Target, a HoxA-like transcriptional regulator from Halorhabdus (possibly a single domain of it): MAPIQAVLVSSPDEDVVSSLTATLRDRWPTRTATSPDETTRSLDENVTVVVFDTAFAGLSLDDLAAMTTEQSPDAQVLQLGTSMDPNAGRADAVLTHAAETDTICSTVDRLQRRARYNRLLSRFYSLSRARSERASENETDKSAQEIADIKCELDELAAALDDEDLFDAALGSTDGVP

Starting design, a 74-residue minibinder: SSKKYPKNSVFYVRFLLYNAKTGEYEEVESYIPAEGKTSKEVFRLFLDEIERILEKYGDEFDELYPINFEEIER

In silico complex, binder last:
């Protein structure tokens, strides 16, 4: 089942929120938050991109990473603006507040494709592992078909990624691997 | 990209295999010849390699994590 792939716009500036919502809602379900509490309440498994304004006081990329890990595990983060904190968490893409509408849309589109790609890759691993036990010839047909379908969809998504994004997405998150 | 890799291009891939019941890990290395292939074609070979490794080692390990996927110089 494909996720809804909603975008959360998180910014303390209502003009930024209004502008981004007008830009994005034609293409993706778009949620808005103008406070840290509202940002937290607006995250769920259907949010796959967070546009995060670094102008927030009291909400850091590290805070956002903790929230998304728990509530929106597939979410990609587009940082709007430059962080001066070298210890801040890392965003999946960074744009300035001066970025043009087309650049914002194409960046969000790329991140949405990465989120879907990562989810399909995880499912591909899971299904491929499920064949570890020997089974009758008849029982493996459905798994093989679903794996083939996922590979086709991964190929289509890969065509929309540049090489760097493709290879980075293929590795996924390895931070927790010993 | 439609650009093709030059002669003798190779991608290095490394996987961490994990047994969820025991917590044990093992590393497996592989090499994908890339000469004459686009990045998209190399990616497909990477997926094929994952399937091969899981089929070969799937009875002993139930999780796979790609650690490296990068072009190397020969």
């Amino acid at each position: 089942m494909a996720p809804i792939q909603a975008v959360l716009v998180s910014s303390p500036d209502e003009d930024v929120v209004s502008s981004l919502t007008a830009t994005l809602r034609d293409r993706w379900p778009t949620r808005t938050a103008t406070s840290p509490d509202e940002t937290t309440r607006s995250l769920d498994e259907n949010v796959t991109v967070v546009v995060f304004d670094t102008a927030f006081a009291g909400l850091s990329l590290d805070d956002l990473a903790a929230m998304t890990t728990e509530q929106s595990p597939d979410a990609q983060v587009l940082q709007l603006g430059t962080s001066m904190d070298p210890n801040a968490g890392r965003a999946d893409a960074v744009l300035t507040h001066a970025a043009e509408t087309d650049t914002i849309c194409s960046t969000v589109d790329r991140l949405q494709r990465r989120a879907r790609y990562n989810r399909l890759l995880s499912r591909f691993y899971s299904l491929s592992r499920a064949r570890s036990e020997r089974a009758s010839e008849n029982e493996t047909d459905k798994s093989a078909q679903e794996i083939a379908d996922i590979k086709c969809e991964l190929d289509e998504l890969a065509a929309a990624l540049d090489d760097e994004d493709l290879f980075d997405a293929a590795l996924g998150s390895t931070d927790g691997v010993p | 990209s439609s650009k093709k890799y030059p002669k003798n291009s190779v991608f290095y891939v490394r996987f961490l295999l994990y047994n969820a019941k025991t917590g044990e890990y093992e590393e497996v290395e592989s090499y994908i010849p890339a000469e004459g292939k686009t990045s998209k074609e190399v990616f497909r070979l990477f997926l094929d390699e994952i399937e091969r490794i899981l089929e070969k080692y799937g009875d002993e390990f139930d999780e796979l994590y790609p650690i490296n996927f990068e072009e190397i110089e020969r």

The site was a largely helical surface where the target's Phe124, Tyr125, Leu166, Phe167, Ala170 and Leu171 offered hydrophobic packing, bordered by the charged Arg129, Arg131, Lys151, Asp155 and Asp163. The binder met it mainly through its first helix and third strand. Below, residues numbered under 100 are the binder's, and the rest are the target's. All structures and binding outcomes were computed, and nothing was measured. Each step modified the incumbent, the best design up to then, and was compared with it.

With Tyr25Trp+Pro66Phe, the binder was predicted to grip the target more loosely. No reliable pose emerged. Tyr25, on the second strand, had only grazed Pro178, whereas Pro66, on the third, had rested against Tyr125 and Leu171. A phenyl ring may not have fitted there, though the two replacements could not be separated.

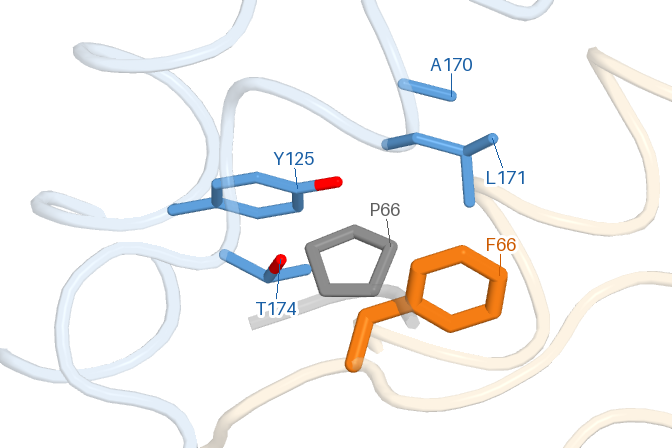
Pro66Phe near Tyr125, Ala170 and Leu171, with the old side chain gray, the new one orange and target residues blue. Here and below, any dashes link polar atoms that lie close in one sampled model; the description keeps to bonds found in a majority of the models.

Tyr25Phe+Leu64Phe had no appreciable effect on predicted binding. Phe25 made no lasting contact, while position 64, on the third strand, traded a glancing touch on Tyr125 for packing against Arg129. Both positions appeared tolerant.

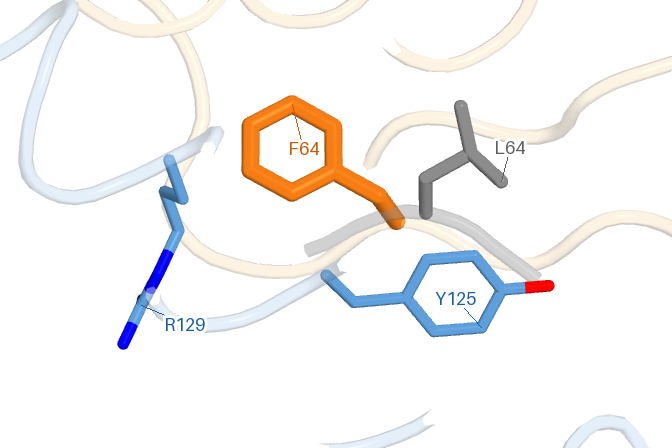
Leu64Phe with the target's Tyr125 and Arg129.

Lys40Arg increased predicted binding and was carried forward. In the first helix, the lysine had simply lain against Ala159. Arginine kept that contact and added packing, a salt bridge and a backbone hydrogen bond with Asp155. Its guanidinium group can donate several hydrogen bonds at once, which probably outweighed the packing lost between Phe43 and Ala170 and between Arg44 and Lys151.

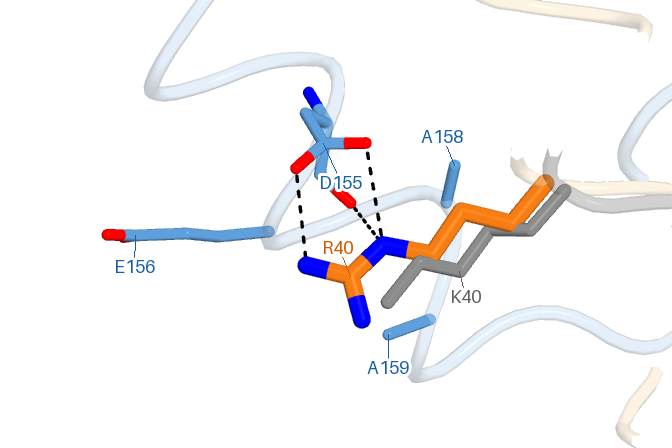
Lys40Arg with the target's Asp155, Ala158 and Ala159.

Modelled binding with Asp62Asn held. The third-strand aspartate had made a backbone hydrogen bond with Arg129 but sat near the like-charged Glu133. Asparagine only brushed Arg129 and Ser132, so relief from repulsion may have offset the missing bond.

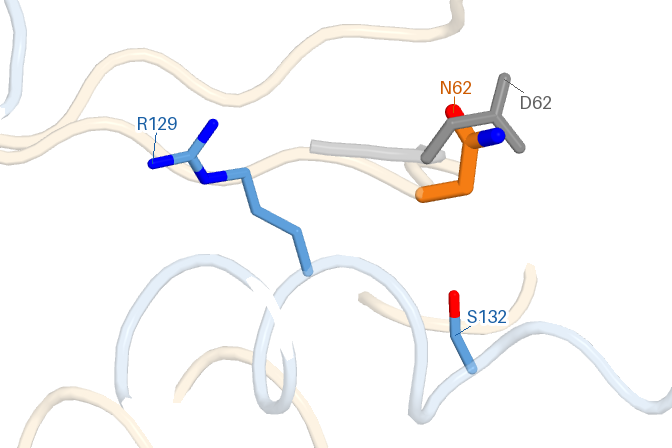
Asp62Asn beside Arg129 and Ser132, with the old binder laid onto the new pose.

Following Glu51Lys+Leu54Met, predicted affinity decreased, and the binder could not be placed with confidence. Both positions lay in the first helix. Glu51 had packed on Phe124 and formed salt bridges with Arg131 and Lys151, while Leu54 had leaned on Ser128 and Arg129. Putting a positive charge between two others was the likelier cause, although the methionine may have contributed.

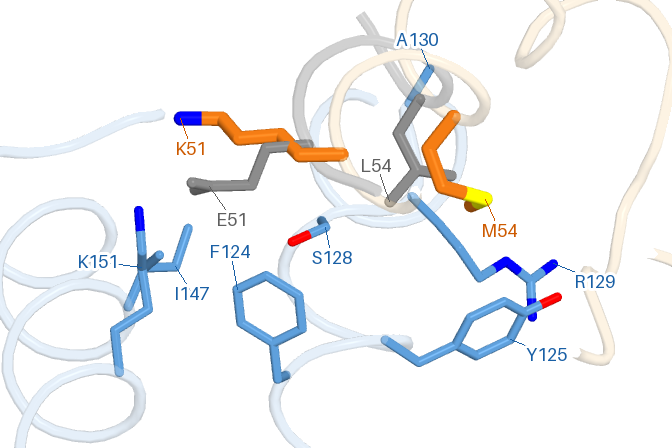
Glu51Lys+Leu54Met near the target's Phe124, Ser128, Arg129 and Lys151.

Phe43Ile+Phe61Gln outperformed the incumbent by a wide margin in the predictions and replaced it. In the first helix, Phe43 had reached Tyr117, Leu154, Ala158 and Leu166, whereas the smaller isoleucine settled against Leu166 and Phe167. Gly58 gained a backbone hydrogen bond with Ser132, and Phe69 packed on Leu171. A compact side chain may have let the helix seat better. Loop position 61 made no sustained contact before or after, but an indirect contribution could not be excluded.

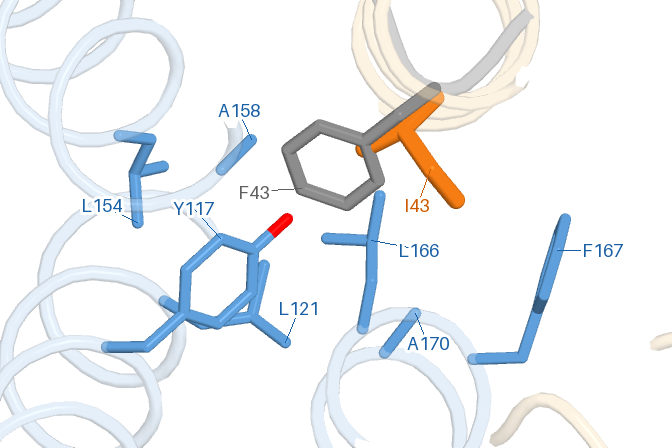
Phe43Ile among the target's Tyr117, Leu154, Leu166 and Phe167.

Once Arg40Asn+Phe46Ile was made, the expected grip was far looser. Asn40 still hydrogen-bonded to Asp155 but could not form a salt bridge. Further along the helix, Ile46 fell away from Ala170, which the phenylalanine had covered. Contacts from Leu47 to Leu154, Leu54 to Arg129 and Gly58 to Ser132 also disappeared, suggesting that the shorter side chains disturbed the seating of the helix.

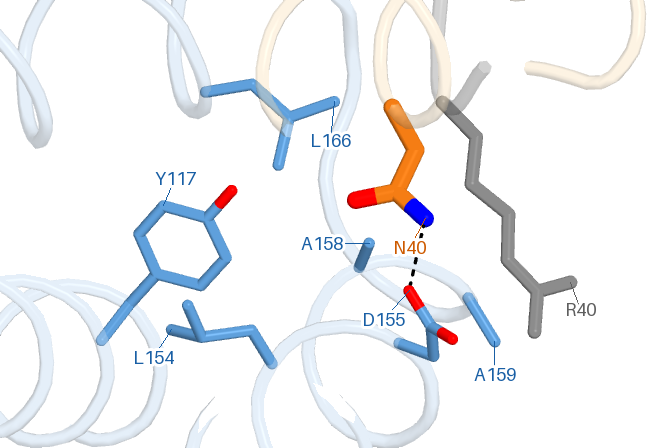
Arg40Asn with the target's Asp155, Ala158 and Ala159.

Leu47Val+Asp62Thr left computed binding essentially unchanged. Valine, in the middle of the helix, reached Phe124 and Leu154 just as leucine had, and threonine retained the backbone hydrogen bond with Arg129. Each replacement apparently preserved the role of its position.

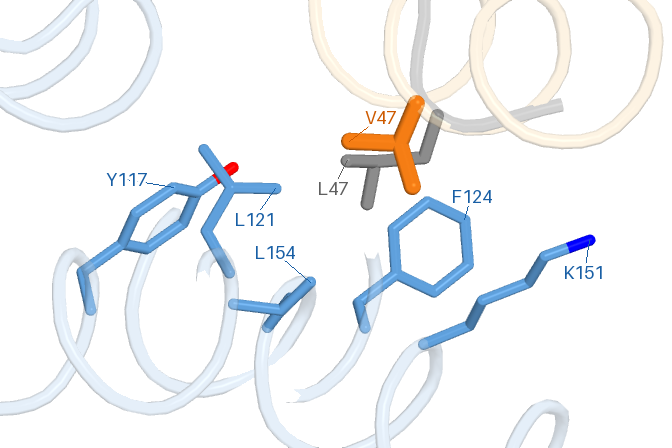
Leu47Val with the target's Phe124 and Leu154.

Arg40Phe+Tyr65Trp brought a large decrease in predicted binding. Phe40 lay against Asp155 and Ala158 without any of arginine's polar bonds. On the third strand, Trp65 extended the packing along the target's tail to Pro178 but gave up tyrosine's hydrogen bond to the Gly176 backbone. The backbone bonds from Gly58 and Asp62 were lost too. This again suggested that Arg40 mattered, though neither of its replacements was isolated.

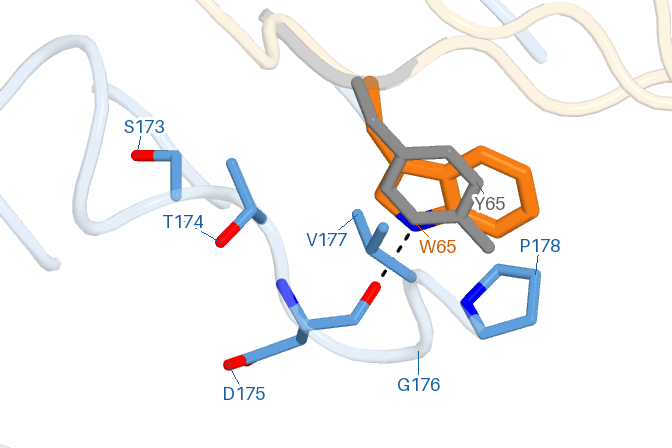
Tyr65Trp beside the target's Thr174, Gly176, Val177 and Pro178.

Predicted binding with Leu54Phe+Phe69Tyr improved, and this design became the incumbent. Phe54 kept leucine's packing on Ser128 and Arg129 and reached Tyr125 as well, although a backbone hydrogen bond with Ser132 went. Tyr69, on the third strand, lay against Phe167 and Leu171 as before. Ile43 picked up Ala170 and Phe46 picked up Leu171, so broader hydrophobic packing was a plausible reason, with the credit unassigned between the replacements.

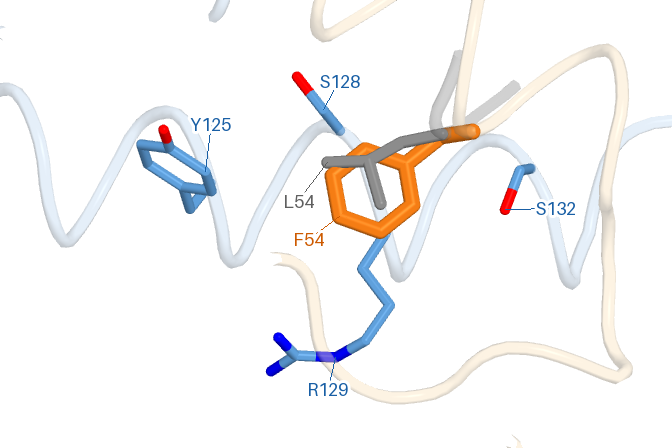
Leu54Phe with the target's Tyr125, Ser128 and Arg129.

After Ile43Met+Phe54Trp, modelled affinity dropped sharply. Met43 kept isoleucine's contacts with Leu166, Phe167 and Ala170 and extended to Tyr117. Trp54 no longer met Tyr125, and Phe46 lost Leu171. The longer and bulkier side chains may have held the helix off the surface, but these modest contact changes did not explain so large a fall.

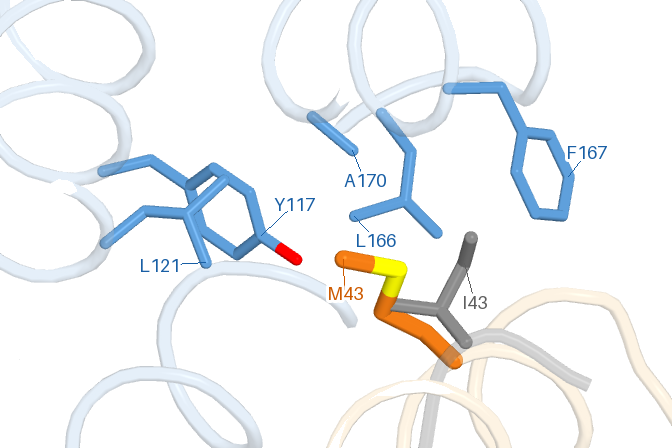
Ile43Met among the target's Tyr117, Leu166, Phe167 and Ala170.

Val13Ala+Ile43Tyr fell far below the incumbent in predicted binding. The complex had no trustworthy pose. Tyrosine may have crowded the hydrophobic patch that Ile43 occupied, or buried a hydroxyl without a partner. Val13, on the first strand, had hardly reached Leu171, but shrinking it could have weakened the binder's own fold.

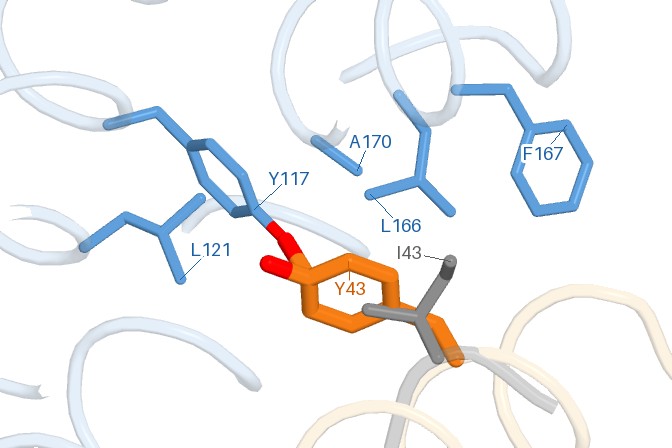
Ile43Tyr near the target's Leu166, Phe167 and Ala170.

With Phe54Tyr, the binder was expected to hold the target about as tightly as the incumbent did. Tyrosine stayed against Ser128 and Arg129 but left Tyr125. That contact therefore seemed dispensable, and its loss alone was unlikely to explain the fall with Ile43Met+Phe54Trp.

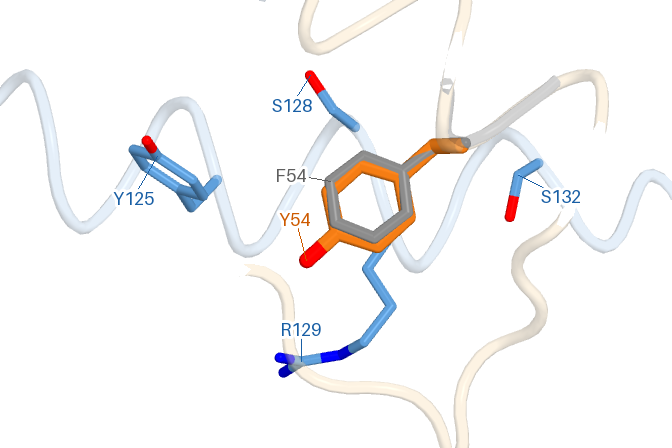
Phe54Tyr with the target's Tyr125, Ser128 and Arg129.

Asp59Lys+Leu64Val made little difference to predicted binding. Asp59, in a loop, had lain against Glu133, but the lysine formed no salt bridge with it and merely skimmed Ser132. Val64 largely withdrew from Tyr125, while Glu51 gained packing on Lys151. These edge contacts appeared to count for little.

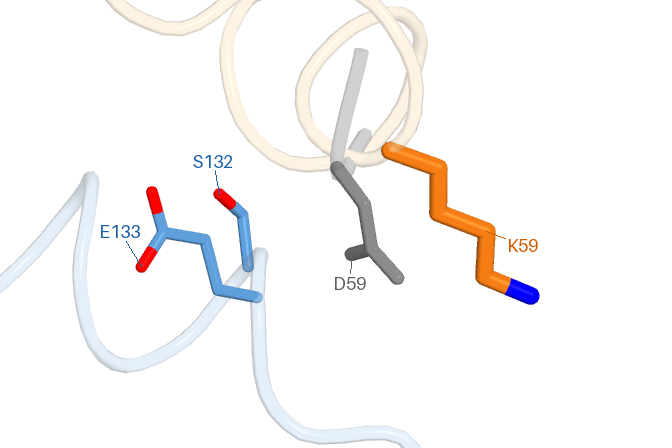
Asp59Lys with the target's Ser132 and Glu133.

Glu55Gln+Asp62Leu produced no clear change in computed binding. Helix position 55 scarcely touched Ser132 with either side chain. Leu62 lost the backbone hydrogen bond with Arg129, as Asn62 had, and again no cost was evident. Tyr65 and Ile67 gained contacts with the target's tail without a net benefit.

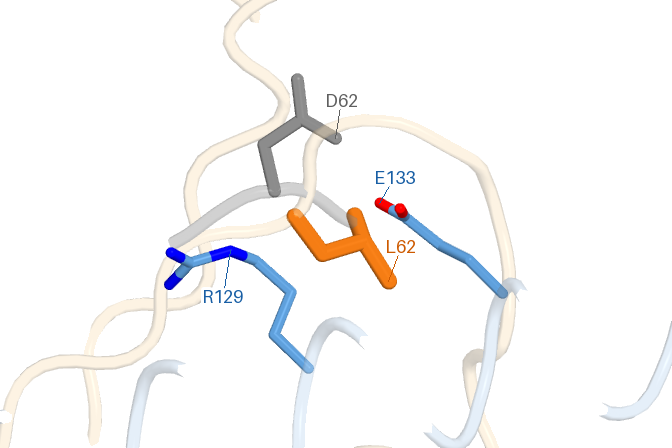
Asp62Leu with the target's Arg129 and Glu133.

Predicted binding with Ser39Asp+Leu64Phe worsened. Ser39, early in the helix, had hydrogen-bonded to Asp163, and aspartate exchanged that bond for a neighbouring like charge. Phe64 packed on Tyr125 as leucine had, and since it had been tolerated earlier, repulsion at position 39 was the probable cause. Phe46 also lost Ala170, and new polar contacts from Ser1 and Asp59 did not compensate.

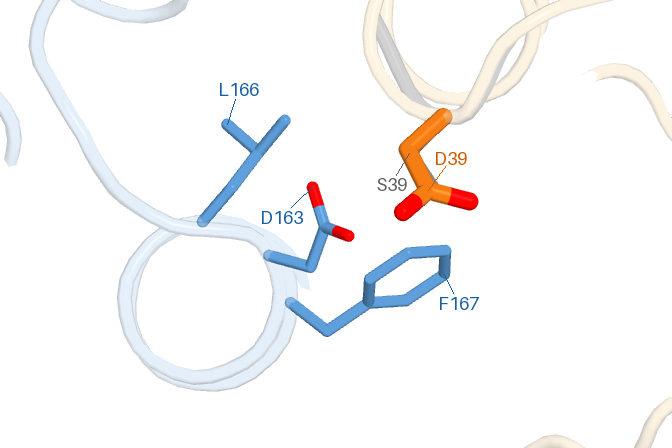
Ser39Asp with the target's Asp163, Leu166 and Phe167.

The best design overall came from the Leu54Phe+Phe69Tyr step and carried Lys40Arg+Phe43Ile+Leu54Phe+Phe61Gln+Phe69Tyr. It was predicted to bind far better than the start, with a confidently modelled interface.

Final design: SSKKYPKNSVFYVRFLLYNAKTGEYEEVESYIPAEGKTSREVIRLFLDEIERIFEKYGDEQDELYPINYEEIER

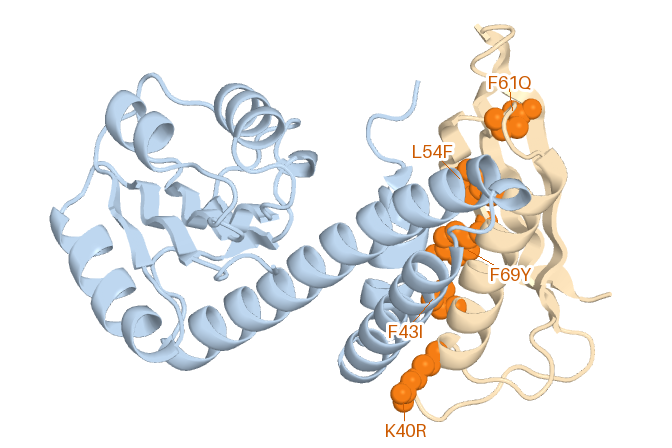
The whole final complex, with the target pale blue, the binder pale orange and side chains that differ from the start as orange spheres.

The predictions favored a helix with a hydrophobic face and charges matched to the target on either side. Toward the acidic Asp155 and Asp163, that meant arginine at 40, supported by Arg44, and a neutral hydrogen-bond donor such as serine at 39. Toward the basic Arg131 and Lys151, the best design kept Glu51 and Asp48. The hydrophobic face did best with a compact, branched isoleucine at 43, phenylalanine at 46, leucine or valine at 47, and phenylalanine or tyrosine at 54. Ile50, Pro66 and the aromatic rings at 11 and 69 completed the packing, while positions 55, 59, 62 and 64 accepted the alternatives tried.

The predictions argued against like charges at 39 and 51, giving up Arg40, larger or longer side chains at 43, isoleucine at 46, tryptophan at 54 and phenylalanine at 66. Most of these warnings came from paired replacements, so their individual costs remained uncertain.